# Tuning a minibinder against a bacterial YheU family protein

The starting design is a 79-residue helical minibinder that lays its fourth helix across its target, a bacterial YheU family protein. All structures and binding effects described here are computed predictions rather than measurements.

Target sequence: MTSDAYTLIPHEQLSSDALEGVIEEYINREGTDYGEIEYDFATKKQQVLNQLQKKIAFIVFDHDSQSVSVMHKDELA

Starting binder sequence: PSLIEILQIILTGETGEEAFEKYKEAAKLDPKLRDLAEELEREAEADAAKVGSVTGNAYRSMTVKILAHLFSLIRKENQ

This is the structural model for those sequences.
Amino acid sequence: MTSDAYTLIPHEQLSSDALEGVIEEYINREGTDYGEIEYDFATKKQQVLNQLQKKIAFIVFDHDSQSVSVMHKDELA
Amino acid sequence: PSLIEILQIILTGETGEEAFEKYKEAAKLDPKLRDLAEELEREAEADAAKVGSVTGNAYRSMTVKILAHLFSLIRKENQ
Repeated sequence: MTSDAYTLIPHEQLSSDALEGVIEEYINREGTDYGEIEYDFATKKQQVLNQLQKKIAFIVFDHDSQSVSVMHKDELA
Repeated sequence: PSLIEILQIILTGETGEEAFEKYKEAAKLDPKLRDLAEELEREAEADAAKVGSVTGNAYRSMTVKILAHLFSLIRKENQ
């Protein structure tokens, strides 16, 4: 379902490389501070993937910024 | 191919390298795609010169840029 602000991109339709690229850019865009030395980039990627699988986060195309990003369910209201 | 067909190829491509190659082929046929294809080709050549090959991370970054561009163009056509 699309809205005036966003187009939803089903993560299930993305190849592994495309999905990983979207997730990686999202993590990098949030400012790369992982907080603790024990966290690594791979762990963060898995956390985002889990959120997508649980349907609490969604991949979207943001019409205003013309970019692909990840938004949480509550942000899509 | 139509923009939607190109989008589906990029969304479902097995690798970022394959997706980029498909995008470059489409850009030969569609001038709306040409500028980004040339920019990404220059970036790929620079990455290869620096580290010996285009990295998987570079290909994934290119894929995201290609997706964003295709969604933008498709939205403009539907308006």

On binder helix 4, R60 forms a salt bridge with target E24, while T63 and V64 rest on the same target helix. Farther along, binder F71 meets target T7, I9 and F61, and binder S72 and R75 hydrogen-bond to target Q66 and H63, respectively. Binder L11 and G16 add backbone hydrogen bonds to target S15 and D17.

Each round mutates the binder and compares the result with the baseline, the best design so far.

## Round 1: L11V+A68I+F71Y

Binder L11 rests on target L14, A68 grazes target F61 and Q66 through V68, and F71 covers target T7, I9 and F61. The variant is predicted to bind worse, and no reliable bound arrangement emerges. Isoleucine may crowd the target strands, though any of the three mutations could be responsible.

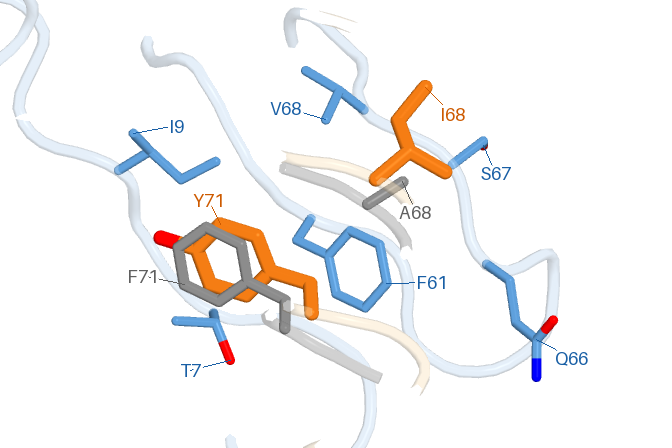
F71Y and A68I near target T7, I9, F61 and S67, with old side chains gray, new ones orange and target residues blue. Here and below, any dashes link polar atoms that lie close in one sampled model; the discussion ignores those that don't recur across predictions.

## Round 2: R60I+L67F+S72E

Binder R60 pairs with target E24, L67 brushes target V68, and S72 hydrogen-bonds to target Q66. Predicted binding is weaker, and the binder's placement is uncertain. Removing a positive charge while adding a negative one probably suits this acidic target poorly, but the new ring may also contribute.

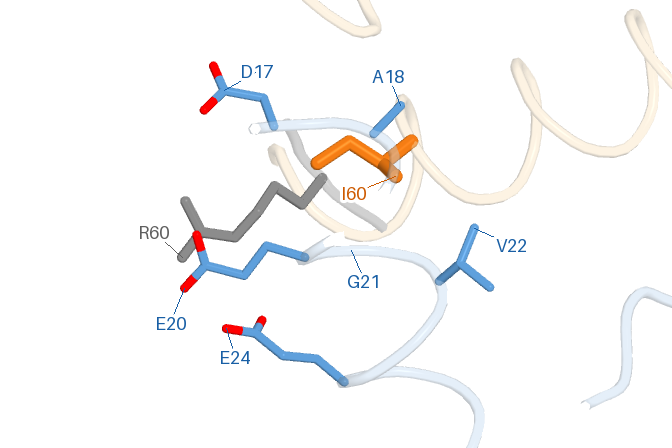
R60I beside target D17, E20, G21 and E24.

## Round 3: L67W

Binder L67, in light contact with target V68, becomes tryptophan. This design is predicted to bind worse and cannot be positioned with confidence. Light contact need not mean spare room, and the rigid indole may be too large here.

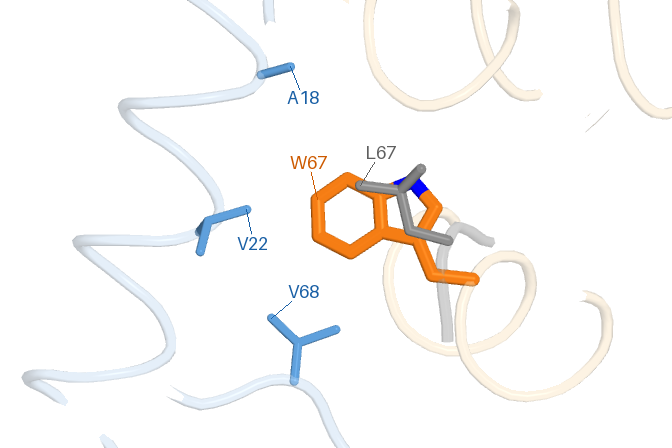
L67W with target A18, V22 and V68.

## Round 4: G13L+R60N+A68H

Binder loop residue G13 skims target S15, R60 lies along target D17, E20 and G21, and A68 sits near target S67. Predicted binding weakens, leaving no dependable contacts to inspect. Asparagine lacks arginine's reach and charge, and enlarging two small residues could add strain.

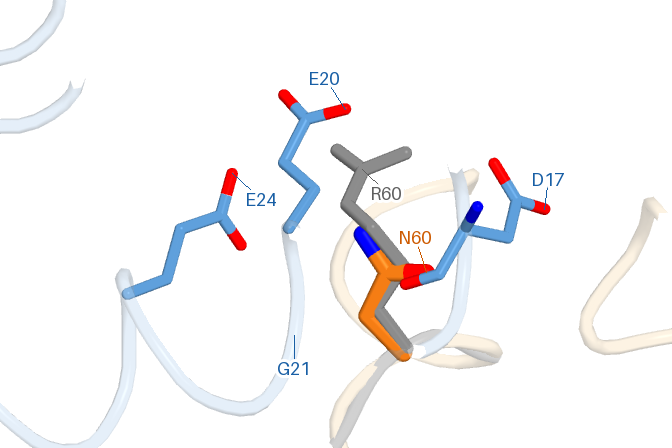
R60N laid onto the baseline's pose, near target D17, E20, G21 and E24.

## Round 5: G13E+R60L+F71N

These mutations replace binder G13 beside target S15, R60 opposite target E24, and F71 against target I9 and F61. The combination is predicted to bind worse, with no well-defined complex. Losing both a salt bridge and a large nonpolar side chain is a plausible cause.

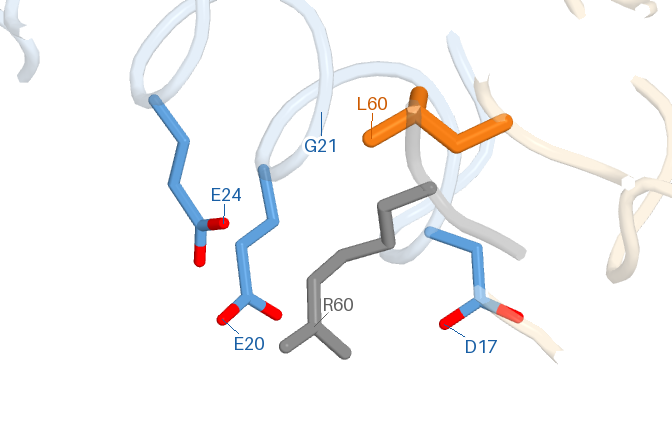
R60L facing target D17, E20, G21 and E24.

## Round 6: L11M+E14P+F71H

Binder L11 touches target L14, and F71 touches target T7, I9 and F61, whereas binder E14, in a loop, has no lasting partner. Predicted binding is weaker, and the geometry is unresolved. Histidine may be too polar for its site, or proline may restrict the loop; this round cannot separate the mutations.

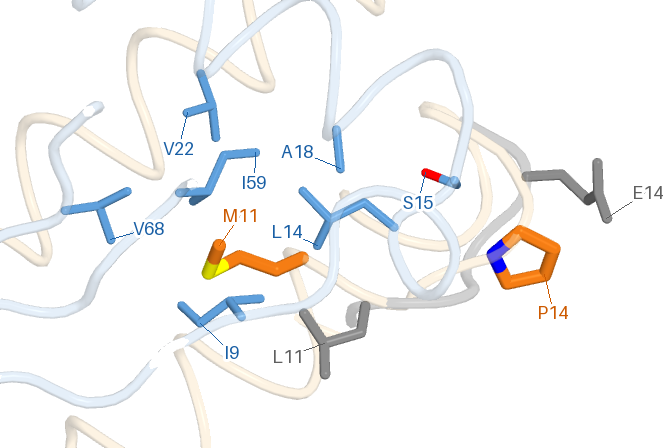
L11M and E14P near target I9, L14, S15 and A18.

## Round 7: F71D

Binder F71 alone changes, giving up its ring against target T7, I9 and F61 for a short acidic side chain. The variant is predicted to bind worse and has no trustworthy placement. This largely nonpolar patch probably prefers a hydrophobic partner, which also fits the combinations containing the more polar tyrosine, asparagine and histidine. The starting design remains the baseline.

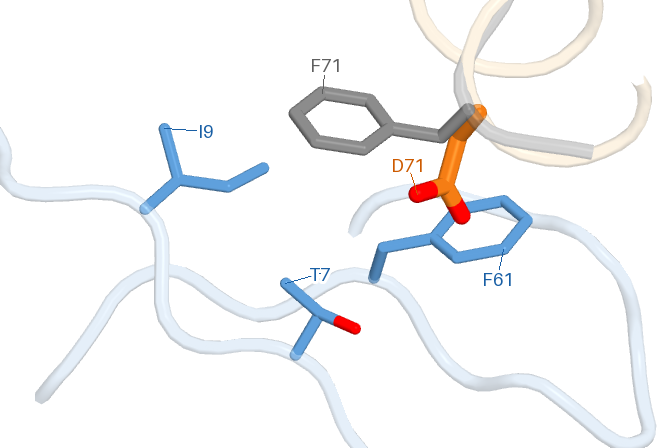
F71D overlaid on the baseline's pose, with target T7, I9 and F61.

## Round 8: L11M

On binder helix 1, L11 leans on target L14 and shares a backbone hydrogen bond with target S15. With methionine there, predicted binding is far stronger, and L11M joins the baseline.

M11 keeps both contacts and also reaches target Q13. Elsewhere, binder R60 gains a salt bridge to target D17, and V64 meets target E25. The longer, flexible side chain may let the whole binder settle more snugly. The same mutation appears in round 6, where its companions presumably mask the benefit.

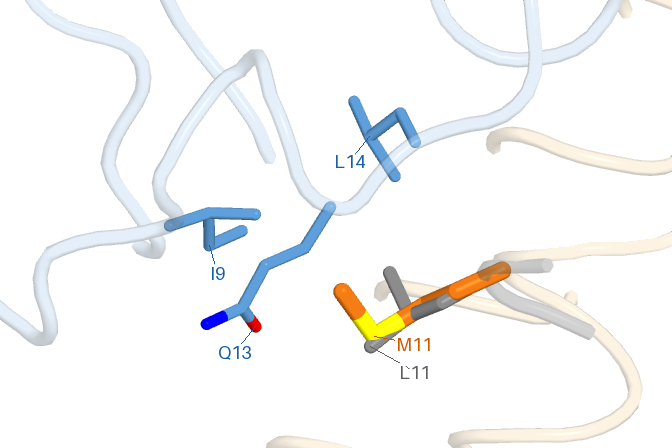
L11M beside target I9, Q13 and L14.

## Round 9: G16S+V51N+N57R

G16, on binder helix 2, bonds through its backbone to target D17. V51, on helix 3, has no persistent target contact, and N57, on helix 4, hydrogen-bonds to target E24. The variant is predicted to bind better, so all three mutations are carried forward with L11M.

S16 keeps the backbone bond and adds a side-chain hydrogen bond to target D17. R57 lies against target E24 and F41, while N51 still has no partner. Binder R60 loses its bridge to target D17 and now lies near the like charge of target K45. The new contacts at 16 and 57 probably outweigh those costs, but neither mutation is tested alone.

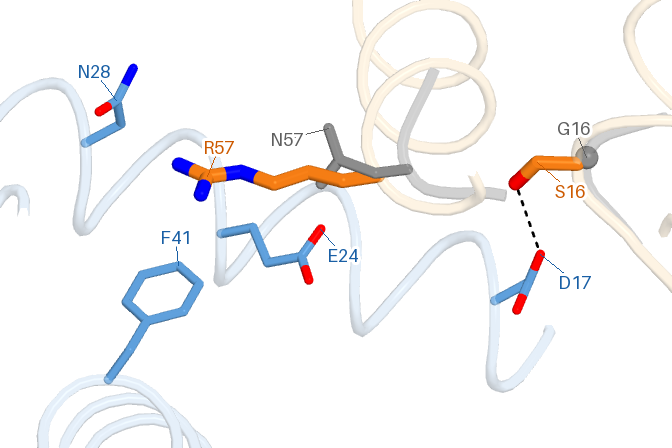
N57R and G16S with target D17, E24, N28 and F41.

## Round 10: L67F

Binder L67, which now grazes target L14 and V68, becomes phenylalanine. Predicted binding is much weaker. The ring presses against target L14 and A18, so the contacts alone do not explain the loss. As with tryptophan, a rigid aromatic group may disturb the seating of helix 4.

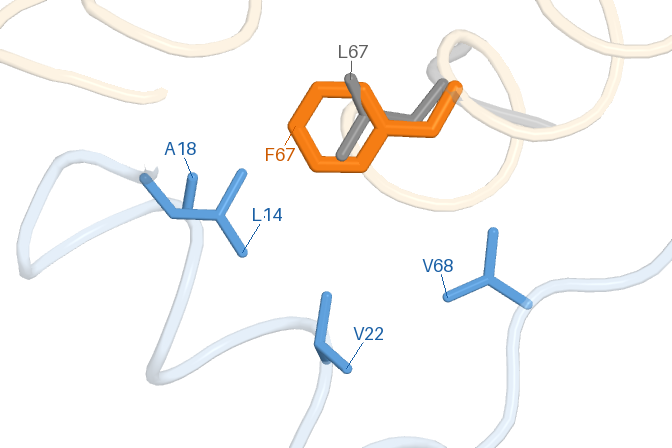
L67F among target L14, A18, V22 and V68.

## Round 11: S16Y

Binder S16 holds target D17 through both backbone and side chain. Its tyrosine replacement is predicted to bind far worse. Y16 keeps the backbone bond and rests on target D17, but the side-chain bond disappears. Binder R57 also loses contact with target F41, and R60 with target D17, suggesting that the ring displaces its neighbors.

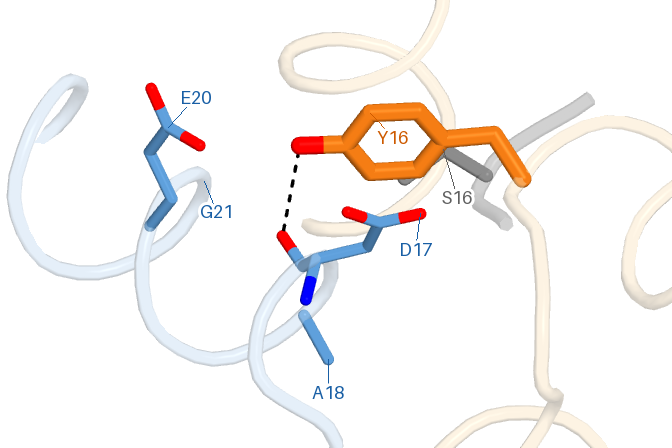
S16Y next to target D17, A18, E20 and G21.

## Round 12: S16F+R57K+V64E

Binder S16 bonds to target D17, R57 touches target E24 and F41, and V64 nestles against target G21, V22 and E25. Predicted binding is far weaker, and no convincing complex forms. Glutamate at 64 would bring a negative charge close to target E25, while phenylalanine at 16 may repeat tyrosine's problem.

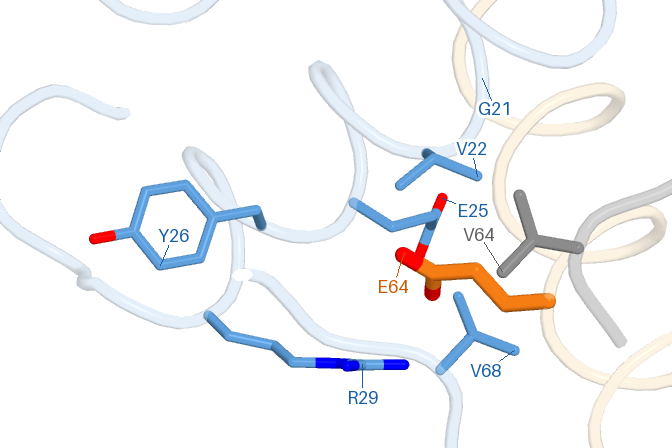
V64E laid onto the baseline's pose, near target G21, V22, E25 and Y26.

## Round 13: R60S

Binder R60 stretches over target D17, E20 and G21, forming salt bridges with target E20 and E24. With serine instead, the design is predicted to bind much worse.

S60 makes only a hydrogen bond to the backbone of target D17. Binder S16 loses its side-chain bond to target D17, S61 its bond to target E25, and R57 its contact with target F41. Arginine's length and charge appear to steady this whole region, consistent with the earlier combinations that replace it.

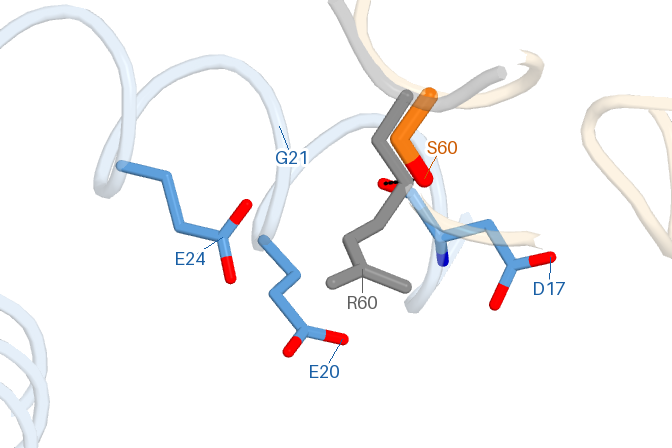
R60S opposite target D17, E20, G21 and E24.

## Round 14: T63I

Binder T63, resting on target A18, becomes isoleucine. Predicted binding is essentially unchanged, and the baseline keeps threonine. I63 only brushes target A18. Both side chains branch near the backbone, and the threonine hydroxyl seems dispensable.

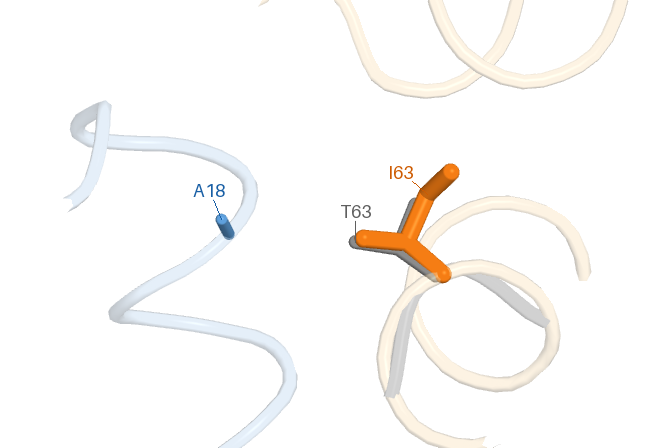
T63I beside target A18.

## Round 15: Q8F+E45K+S61R

Binder Q8 and E45 have no regular target contact, while S61 hydrogen-bonds to target E25. The variant is predicted to bind about as well as the baseline, which stays. F8 and K45 on the binder remain unengaged, and R61 lies against target E25, perhaps trading the hydrogen bond for packing of similar value.

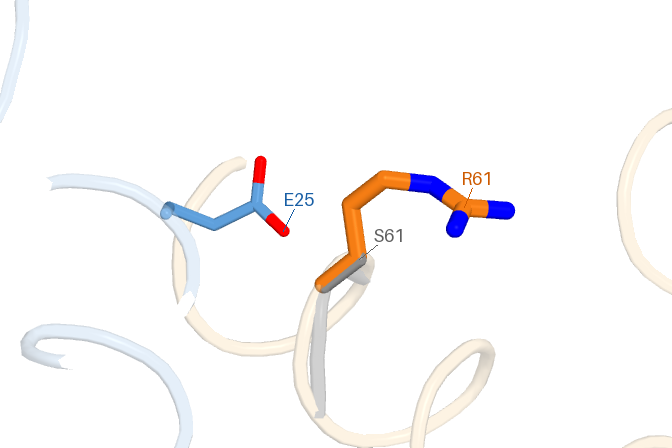
S61R with target E25.

## Round 16: M11Q

Binder M11, touching target Q13 and L14, becomes glutamine, which is similar in length but polar. Predicted binding is weaker. Q11 retains the contact with target L14 and the backbone bond to target S15, but loses target Q13. Together with the leucine result, this suggests that both reach and nonpolar character matter.

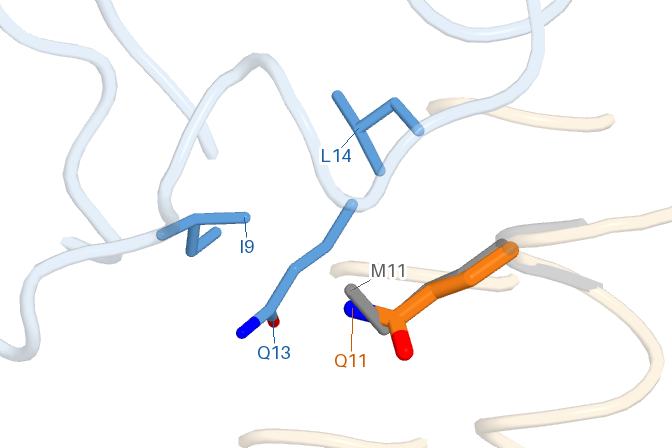
M11Q near target I9, Q13 and L14.

## Round 17: R60K+V64R+R75H

Binder R60 bridges to target E20 and E24, V64 sits over target G21, V22 and E25, and R75 bonds to target H63. The combination is predicted to bind far worse, with no reliable placement. Arginine may not fit valine's compact site, and the shorter replacements at 60 and 75 may miss their partners.

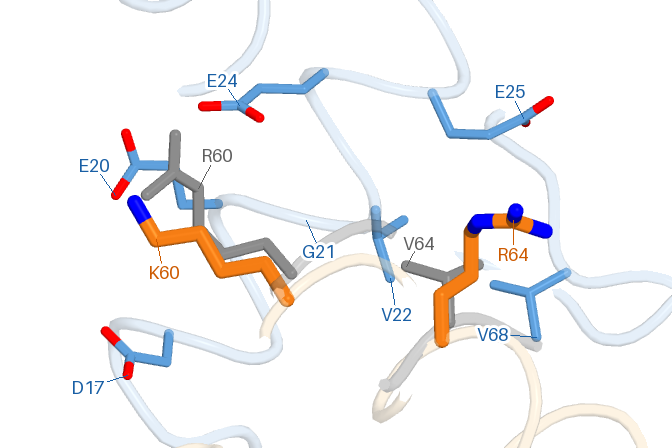
R60K and V64R along target E20, G21, V22, E24 and E25.

## Round 18: S61Q+V64L+L67Y

Binder S61 bonds to target E25, V64 contacts target G21, V22 and E25, and L67 skims target L14 and V68. Predicted binding is much weaker.

Q61 only grazes target E25, L64 keeps valine's partners, and Y67 presses on target L14 and A18. Binder M11 loses its backbone bond to target S15, R57 leaves target F41, and R60 switches a salt bridge from target E20 to D17. Added bulk probably shifts the binder, and round 10 makes the ring at 67 a likely contributor.

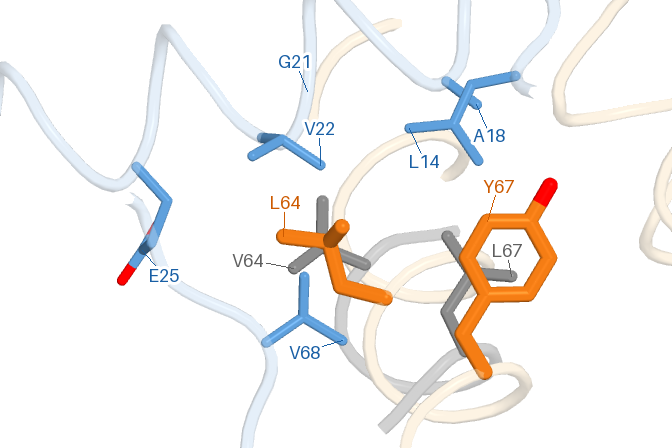
V64L and L67Y with target L14, A18, G21, V22 and E25.

## The final design: L11M+G16S+V51N+N57R

The best design is the baseline from round 9. It is predicted to bind far better than the start, with a confidently modelled interface.

Final binder sequence: PSLIEILQIIMTGETSEEAFEKYKEAAKLDPKLRDLAEELEREAEADAAKNGSVTGRAYRSMTVKILAHLFSLIRKENQ

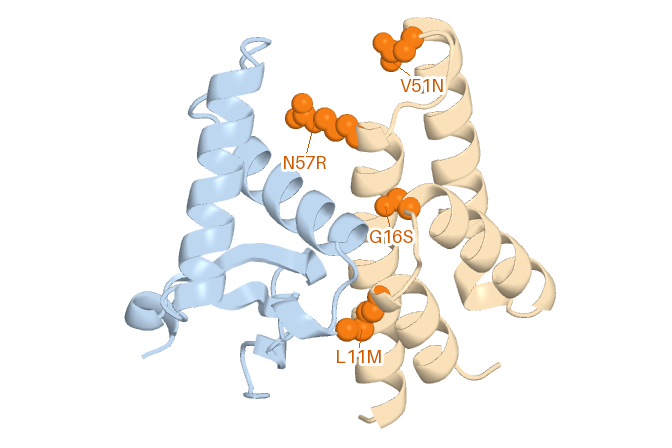
The final complex, with the target pale blue, the binder pale orange and the side chains changed by L11M+G16S+V51N+N57R as orange spheres.

## What this target wants from a binder

Along the acidic target helix, the predictions favor a long, positive arginine at binder position 60, reaching target E20 and E24. They also favor a small hydrogen-bonding serine at 16 beside target D17 and arginine at 57 against target E24 and F41, although these two arrive together.

For nonpolar contacts, they favor flexible methionine at binder position 11 against target Q13 and L14, and phenylalanine at 71 on target T7, I9 and F61. Compact valine at 64 and alanine at 68 appear worth keeping, though that evidence comes only from combined mutations. Binder positions 61 and 63 seem more tolerant.

The predictions disfavor aromatic rings at binder positions 16 and 67, polar replacements at 11 and 71, shortening R60, and probably charge at 64.